Mutating a minibinder against a Caldicellulosiruptor DUF370 protein

The target is a DUF370 domain-containing protein from Caldicellulosiruptor.

Target sequence: MFAHIGEDYVINSAELLVILSWDSFVRSEDNLKILENLKAQDRIVVINDDIKKSIIILEVDGRMYGIISPVSPGTIAKRLLNFNLYFENYLDQE

Starting binder sequence: MSKLEELLEAYINSNRDPEFAMKLAEAIYEGLKKEYGGDVSMKVRRVEENSIFVEIYEPEIPGKPKIDVYIFPKDPEKLKKQ

Predicted complex (target, then binder):
């Protein structure tokens, strides 16, 4: 399953670990430590420096990555759900 | 290494086991609870085919923002069969 997460970026649900609201993420010192560690390893992507609504934590081949997205967590989740349900419902009714 | 980071690594090493996904949700909740002085609640809203939706909200702000957390374990439906 795939979802647009801002600009021309697309994510694959098979790589997803967790999606959090950005405002929630930055409230916790432990969360900011994760961000600092990923930045030190060049494993953070910031899609839009001016608009940050979510942080997406991914795993690819055992490596943790982070993407800071201008799209809210609920919108990303709906895009993933709607893509899958849309195809299933369409095929079932046709 | 932070407590949340350790749990994320354990979750990866468990091959995204849904029980570890719940441990992540609890760790996020405890962190927010600490920041808000204990005035927050956690509720698992849905266990979907491919995700766990968790709301964390402040009781002092009725009808106001819920902190949404989406976690994507393998076989989240295992949590429904308890």

All structures and binding effects here are predictions, not measurements, and may be mistaken.

What happens with R16K and K66A in the binder's loops? R16 hydrogen-bonds to the backbone of target A14 and L16, packs against E15 and L17, and forms a salt bridge with E59. K66 has no stable target contact.

Result: The pair is predicted to be tolerated, with little change, and the starting design remains the current lead. K16 keeps target A14 and L17 but loses the other contacts, and A66 makes none. Another long, positive side chain seems an adequate substitute, even without the salt bridge.

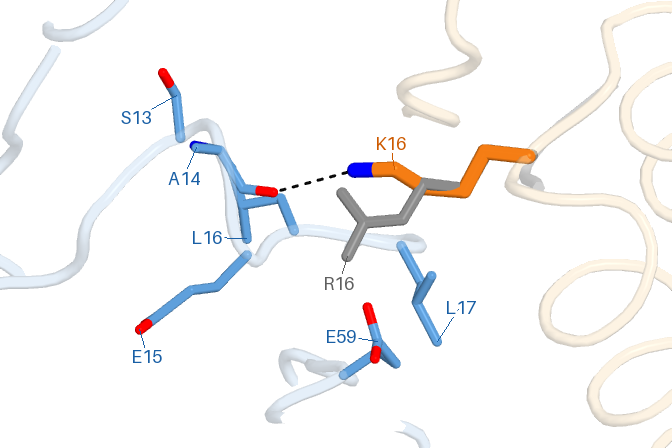
R16K near target A14, L16, L17 and E59, with the old side chain gray, the new one orange and target residues blue. Dashes in these pictures mark polar contacts in a single prediction; the text goes by what most predictions agree on, which may be fewer bonds.

How does the binder respond to E5G with R16I? E5, in its first helix, lies against target I34 and hydrogen-bonds to N37, while R16 reaches target A14 through L17 and E59.

Result: Predicted affinity falls sharply, and no reliable bound structure emerges. Glycine could weaken the helix, and isoleucine cannot make arginine's polar contacts, but their effects cannot be separated.

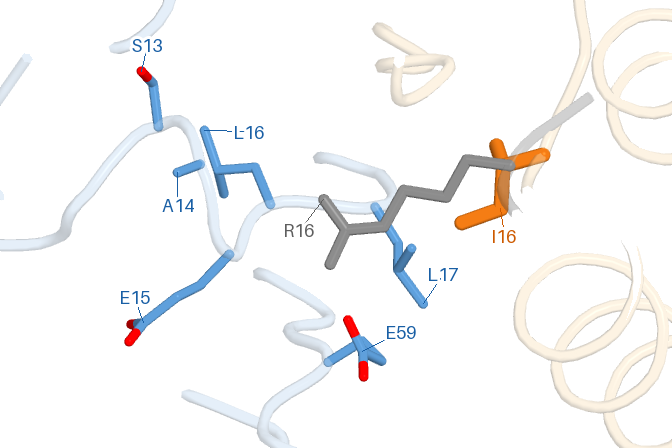
R16I with target A14, E15, L16, L17 and E59.

What about Y11I with Y36F? Binder Y11, in the first helix, rests on target L17, and Y36, in the second, rests on target R27.

Result: The mutant is predicted to be severely damaging. Its placement on the target is too uncertain to read contacts from, so either the lost ring at 11 or the lost hydroxyl at 36 could matter.

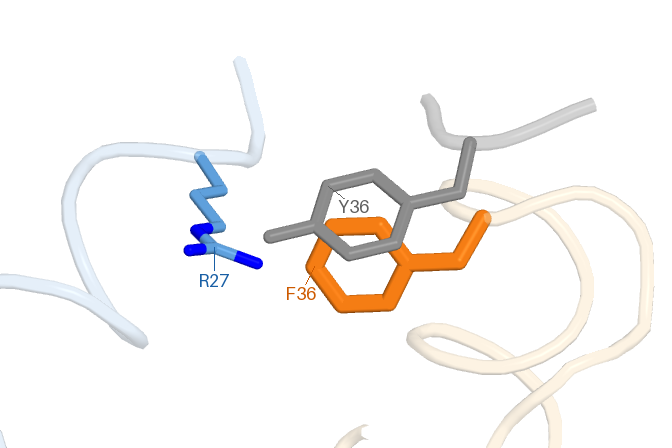
Y36F beside target R27.

What does Y11F do alone? It removes only the hydroxyl from the binder ring that touches target L17.

Result: Predicted affinity rises, and this mutant becomes the current lead. F11 still meets target L17, and binder F72 now packs there too. A purely nonpolar ring probably suits this leucine better.

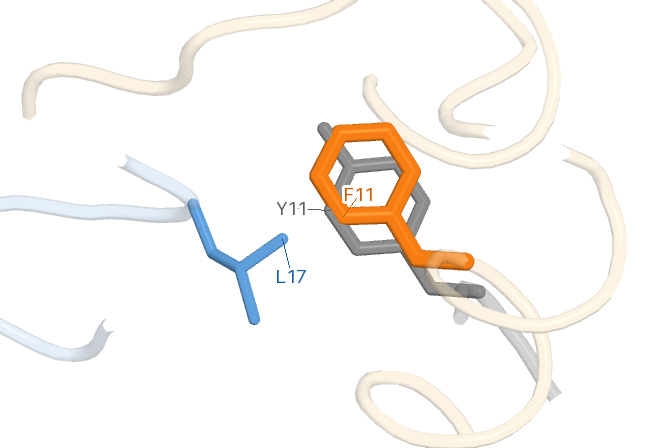
Y11F beside target L17.

What follows from Y29L and G31Q in the binder's second helix, plus I52L in its second strand? None of the three original residues touches the target consistently.

Result: The trio is predicted to be advantageous, and all three mutations join the current lead. Q31 hydrogen-bonds to target S28 and N31 and packs against S28, while L29 and L52 make no lasting contact. The new polar bonds are a plausible cause, though the other two mutations may contribute.

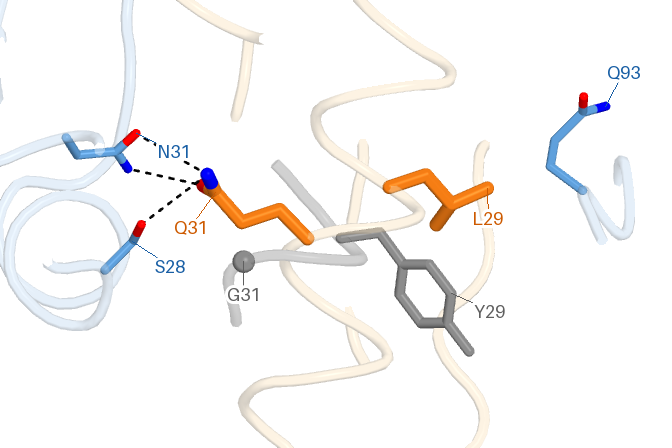
G31Q and Y29L with target S28, N31 and Q93.

How do Y36Q and D68E fare? Binder Y36 now both packs against target R27 and hydrogen-bonds to it. D68, in the third strand, pairs backbone to backbone with target S21 and touches P73.

Result: Predicted affinity is lower. Q36 keeps the hydrogen bond without the packing. E68 keeps the backbone pairing and adds bonds to target S21 and G74, but leaves P73. Even a new salt bridge from binder E58 to target R27 apparently cannot offset the lost packing.

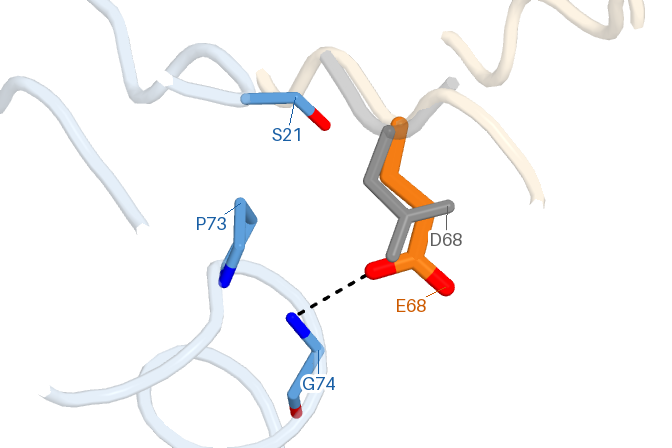
D68E with target S21, P73 and G74.

What is the effect of L4A with E55R? Binder L4, in the first helix, sits against target I34, and E55, in the second strand, only grazes target L85.

Result: Predicted affinity decreases steeply. A4 hardly reaches target D30, N31 and I34, and although R55 forms a salt bridge with target D92, the binder shifts. Its Q31 loses target N31, and its F72 loses target L80. Shrinking the leucine may remove a hydrophobic support, though the charge reversal could also be responsible.

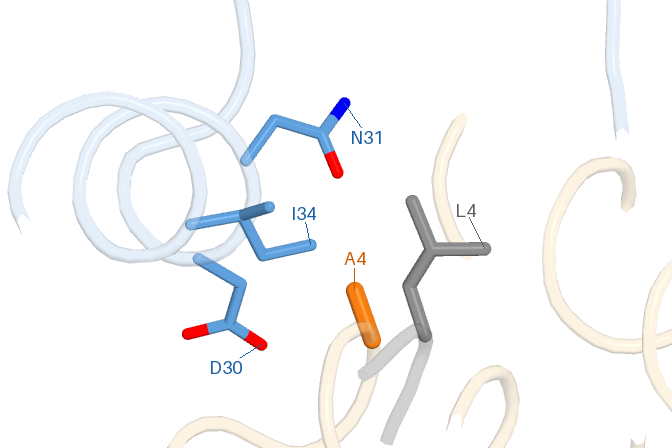
L4A with target D30, N31 and I34.

Where do E5Y, R45H and Y70S take the binder? E5 contacts target I34 and N37, and R45, in the first strand, brushes target L85, Y86 and F87. Y70, in the third strand, pairs with the backbone of target I19 and covers P73, G74 and A77.

Result: The combination is predicted to be damaging. The binder moves, with Y5 keeping both contacts and adding target M64, H45 making none, and S70 retaining only the backbone pairing. Uncovering the start of the target helix at P73 is a likely cost.

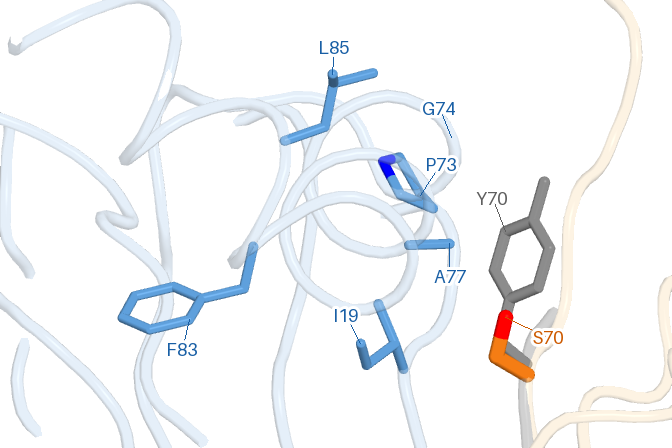
Y70S with target I19, P73, G74 and A77.

What about Y36E, M42Q and D68M together? Binder Y36 engages target R27, M42 in the first strand skims target L91 and Q93, and D68 contacts target S21 and P73.

Result: Predicted affinity falls, and the binder sits differently. E36 forms a salt bridge with target R27, Q42 has no stable partner, and M68 keeps only the backbone bond to target S21. Charge pairing may be a poor substitute for a ring laid against the arginine, although three mutations share this outcome.

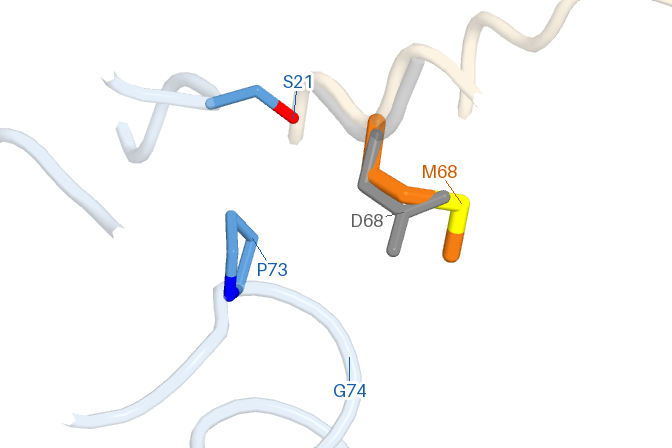
D68M with target S21, P73 and G74.

How does Y36R with F72V compare? Binder Y36 lies against target R27. F72, in the loop after the third strand, packs against target L16, I19, L80 and L81 and bonds to the backbone of L17.

Result: Predicted affinity decreases. In a shifted complex, R36 hydrogen-bonds to target S24 and still packs against R27, putting two positive charges together. V72 keeps only target L16 and the backbone bond. Both repulsion and an underfilled hydrophobic patch could hurt.

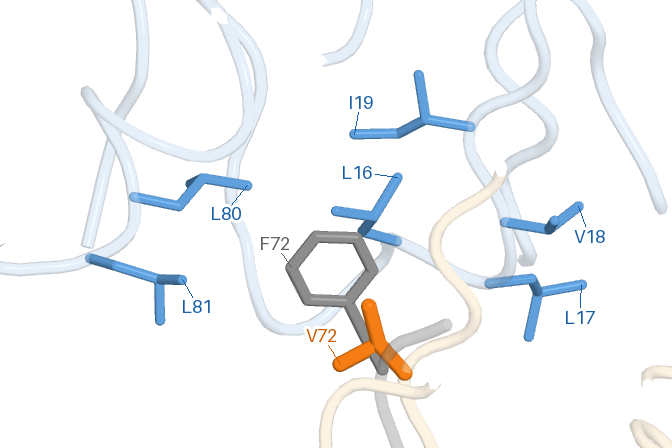
F72V with target L16, L17, I19, L80 and L81.

What comes of Q31H, K43N and Y70Q? Binder Q31 bonds to target S28 and N31, K43 in the first strand has no regular partner, and Y70 contacts target I19, P73, G74 and A77.

Result: Predicted affinity is lower, with the binder displaced. H31 merely brushes target D30, and N43 makes no stable contact. Q70 bonds to and packs against target I19 and P73, but no longer covers G74 and A77. Losing the bonds at 31 or the broad ring at 70 may explain the drop.

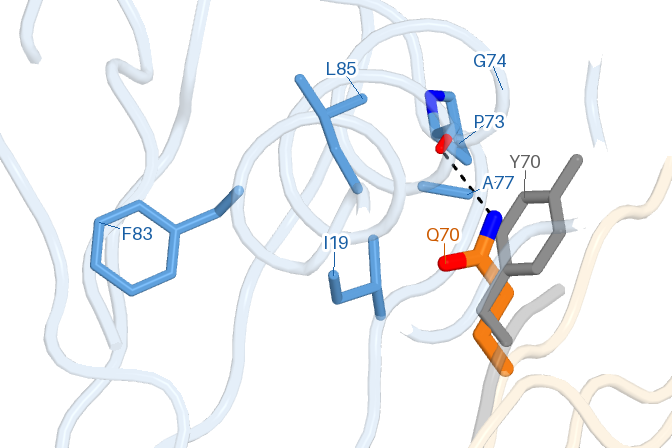
Y70Q with target I19, P73, G74 and A77.

Does S51D make a difference? This binder loop serine only grazes target L81.

Result: The mutation is predicted to be tolerated, leaving the current lead in place. D51 has no lasting contact, while binder N50 gains target M1 and binder V47 loses target F83. The side chain at 51 seems to contribute little directly.

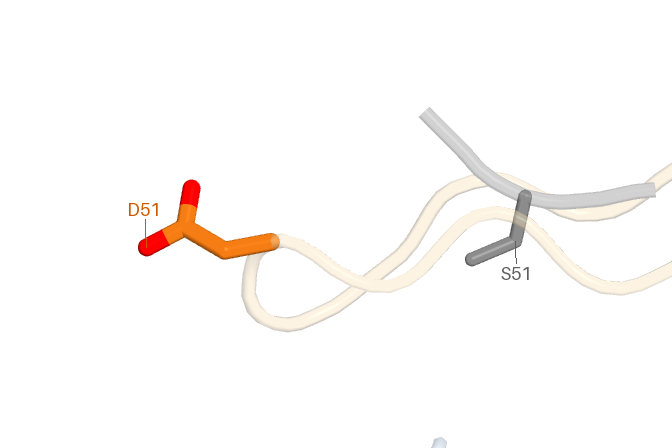
S51D, with the old binder overlaid on the new pose and no target residue near enough to draw.

What do F11V and L29M do? Binder F11 packs against target L17, while L29 makes no consistent target contact.

Result: The pair is predicted to be damaging. The binder shifts, V11 scarcely reaches target L17, and M29 gains no partner. Together with the earlier isoleucine mutant, this suggests that position 11 needs a ring's reach, though neither branched residue is tested alone.

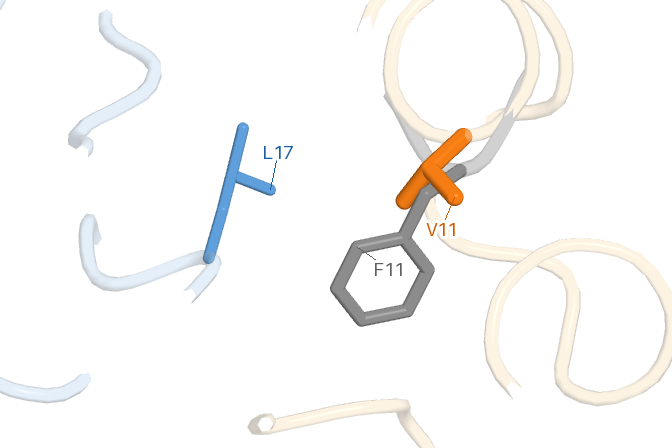
F11V beside target L17.

How about R16V with Y57T? In the current lead, R16 bonds to the backbone of target A14 and L16 and packs against L17. Binder Y57, in the second strand, has no stable target contact.

Result: Predicted affinity is much lower. The binder moves, V16 keeps only the packing on target L17, and T57 makes no contact. The missing backbone bonds probably matter, and Y57T might also disturb the binder's fold.

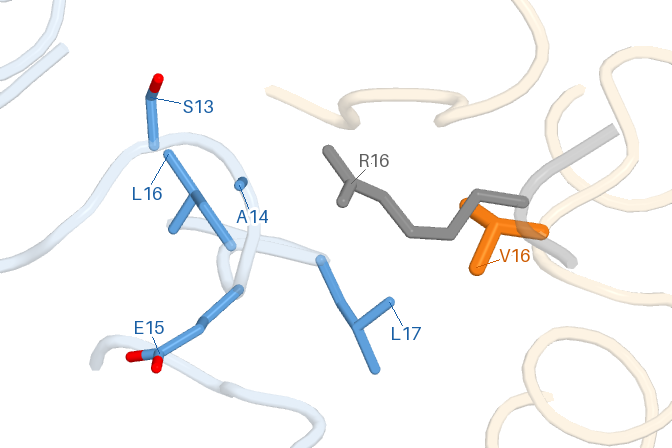
R16V with target A14, L16 and L17.

What does R16N do by itself? It puts a short, neutral, polar side chain where the binder's arginine reaches target A14, L16 and L17.

Result: Predicted affinity falls. N16 makes only glancing contact with target L16 and L17, and the binder shifts. Since lysine is tolerated here, length and positive charge seem to count for more than polarity alone.

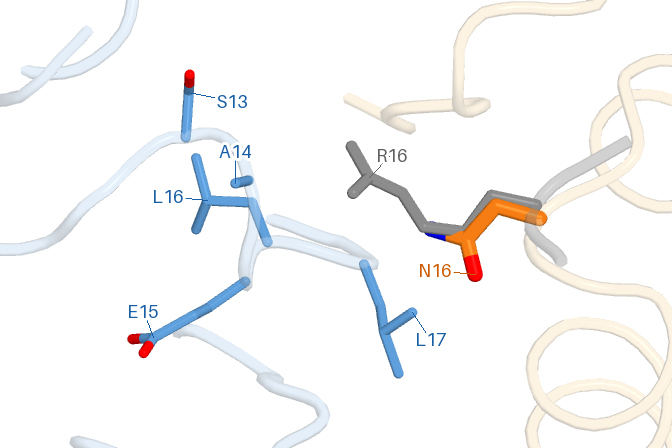
R16N with target A14, L16 and L17.

What changes with R45Y? The binder's R45 lightly touches target L85, Y86 and F87.

Result: Predicted affinity is about the same, and the current lead stands. Y45 finds no stable partner, and binder Y36 loses its hydrogen bond to target R27. Position 45 appears peripheral.

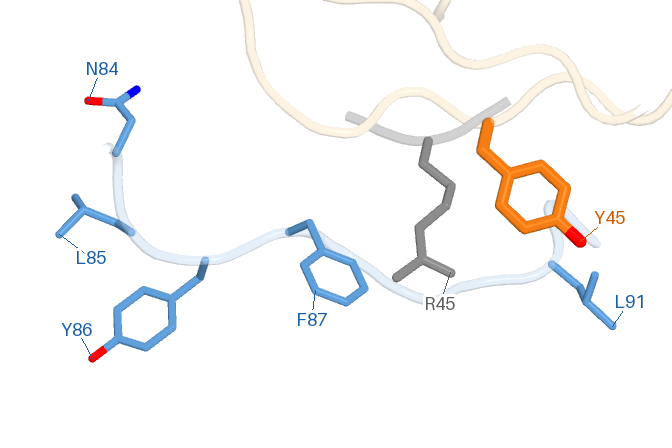
R45Y with target L85, Y86 and F87.

What happens with S51G and P59I? Binder S51 brushes target L81, and P59, in the second strand, has no regular target contact.

Result: Predicted affinity increases, and this mutant becomes the current lead. Neither new residue touches the target steadily, but binder N50 gains target F83 and L52 gains target L80, while V47 loses F83. Glycine may let the loop settle, or isoleucine may favor the strand, but the contacts cannot assign the credit.

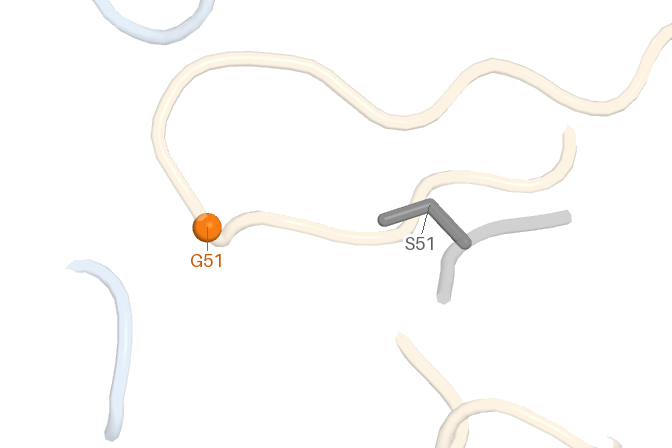
S51G, with the old binder overlaid on the new pose and no target residue near enough to draw.

This lead is the best design overall, carrying Y11F, Y29L, G31Q, S51G, I52L and P59I. Its predicted affinity is far higher than the starting design's, and its interface is modelled with confidence.

Final binder sequence: MSKLEELLEAFINSNRDPEFAMKLAEAILEQLKKEYGGDVSMKVRRVEENGLFVEIYEIEIPGKPKIDVYIFPKDPEKLKKQ

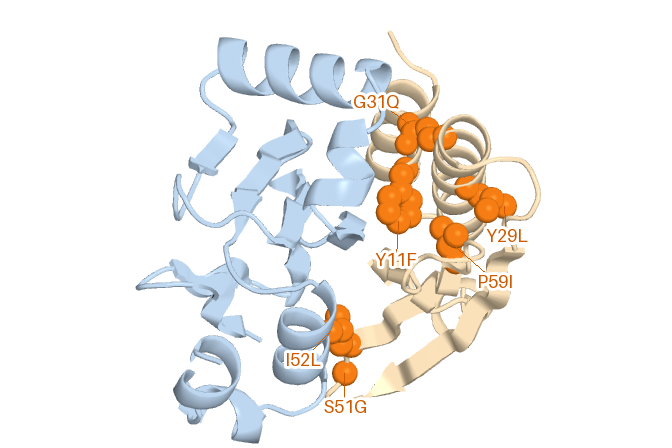
The whole final complex, with the target pale blue, the binder pale orange and side chains that differ from the start as orange spheres.

What, then, does this target want? The predictions favor a binder that pairs its backbone with target L17 and I19 through F72 and Y70, and surrounds that strand with nonpolar side chains. Phenylalanine at binder position 11 suits target L17, and a long, positive residue at 16 reaches the backbone of target A14. Mutants with several changes also point, less firmly, to keeping the large rings at 70 and 72, leucine at 4 against target I34, glutamine at 31 near target S28 and N31, and tyrosine at 36 against target R27.

Binder positions 45 and 51 appear more permissive, and changes that make no direct contact can still help. The predictions argue against shrinking the interface rings, shortening residue 16, or trading close packing for an extra salt bridge or hydrogen bond.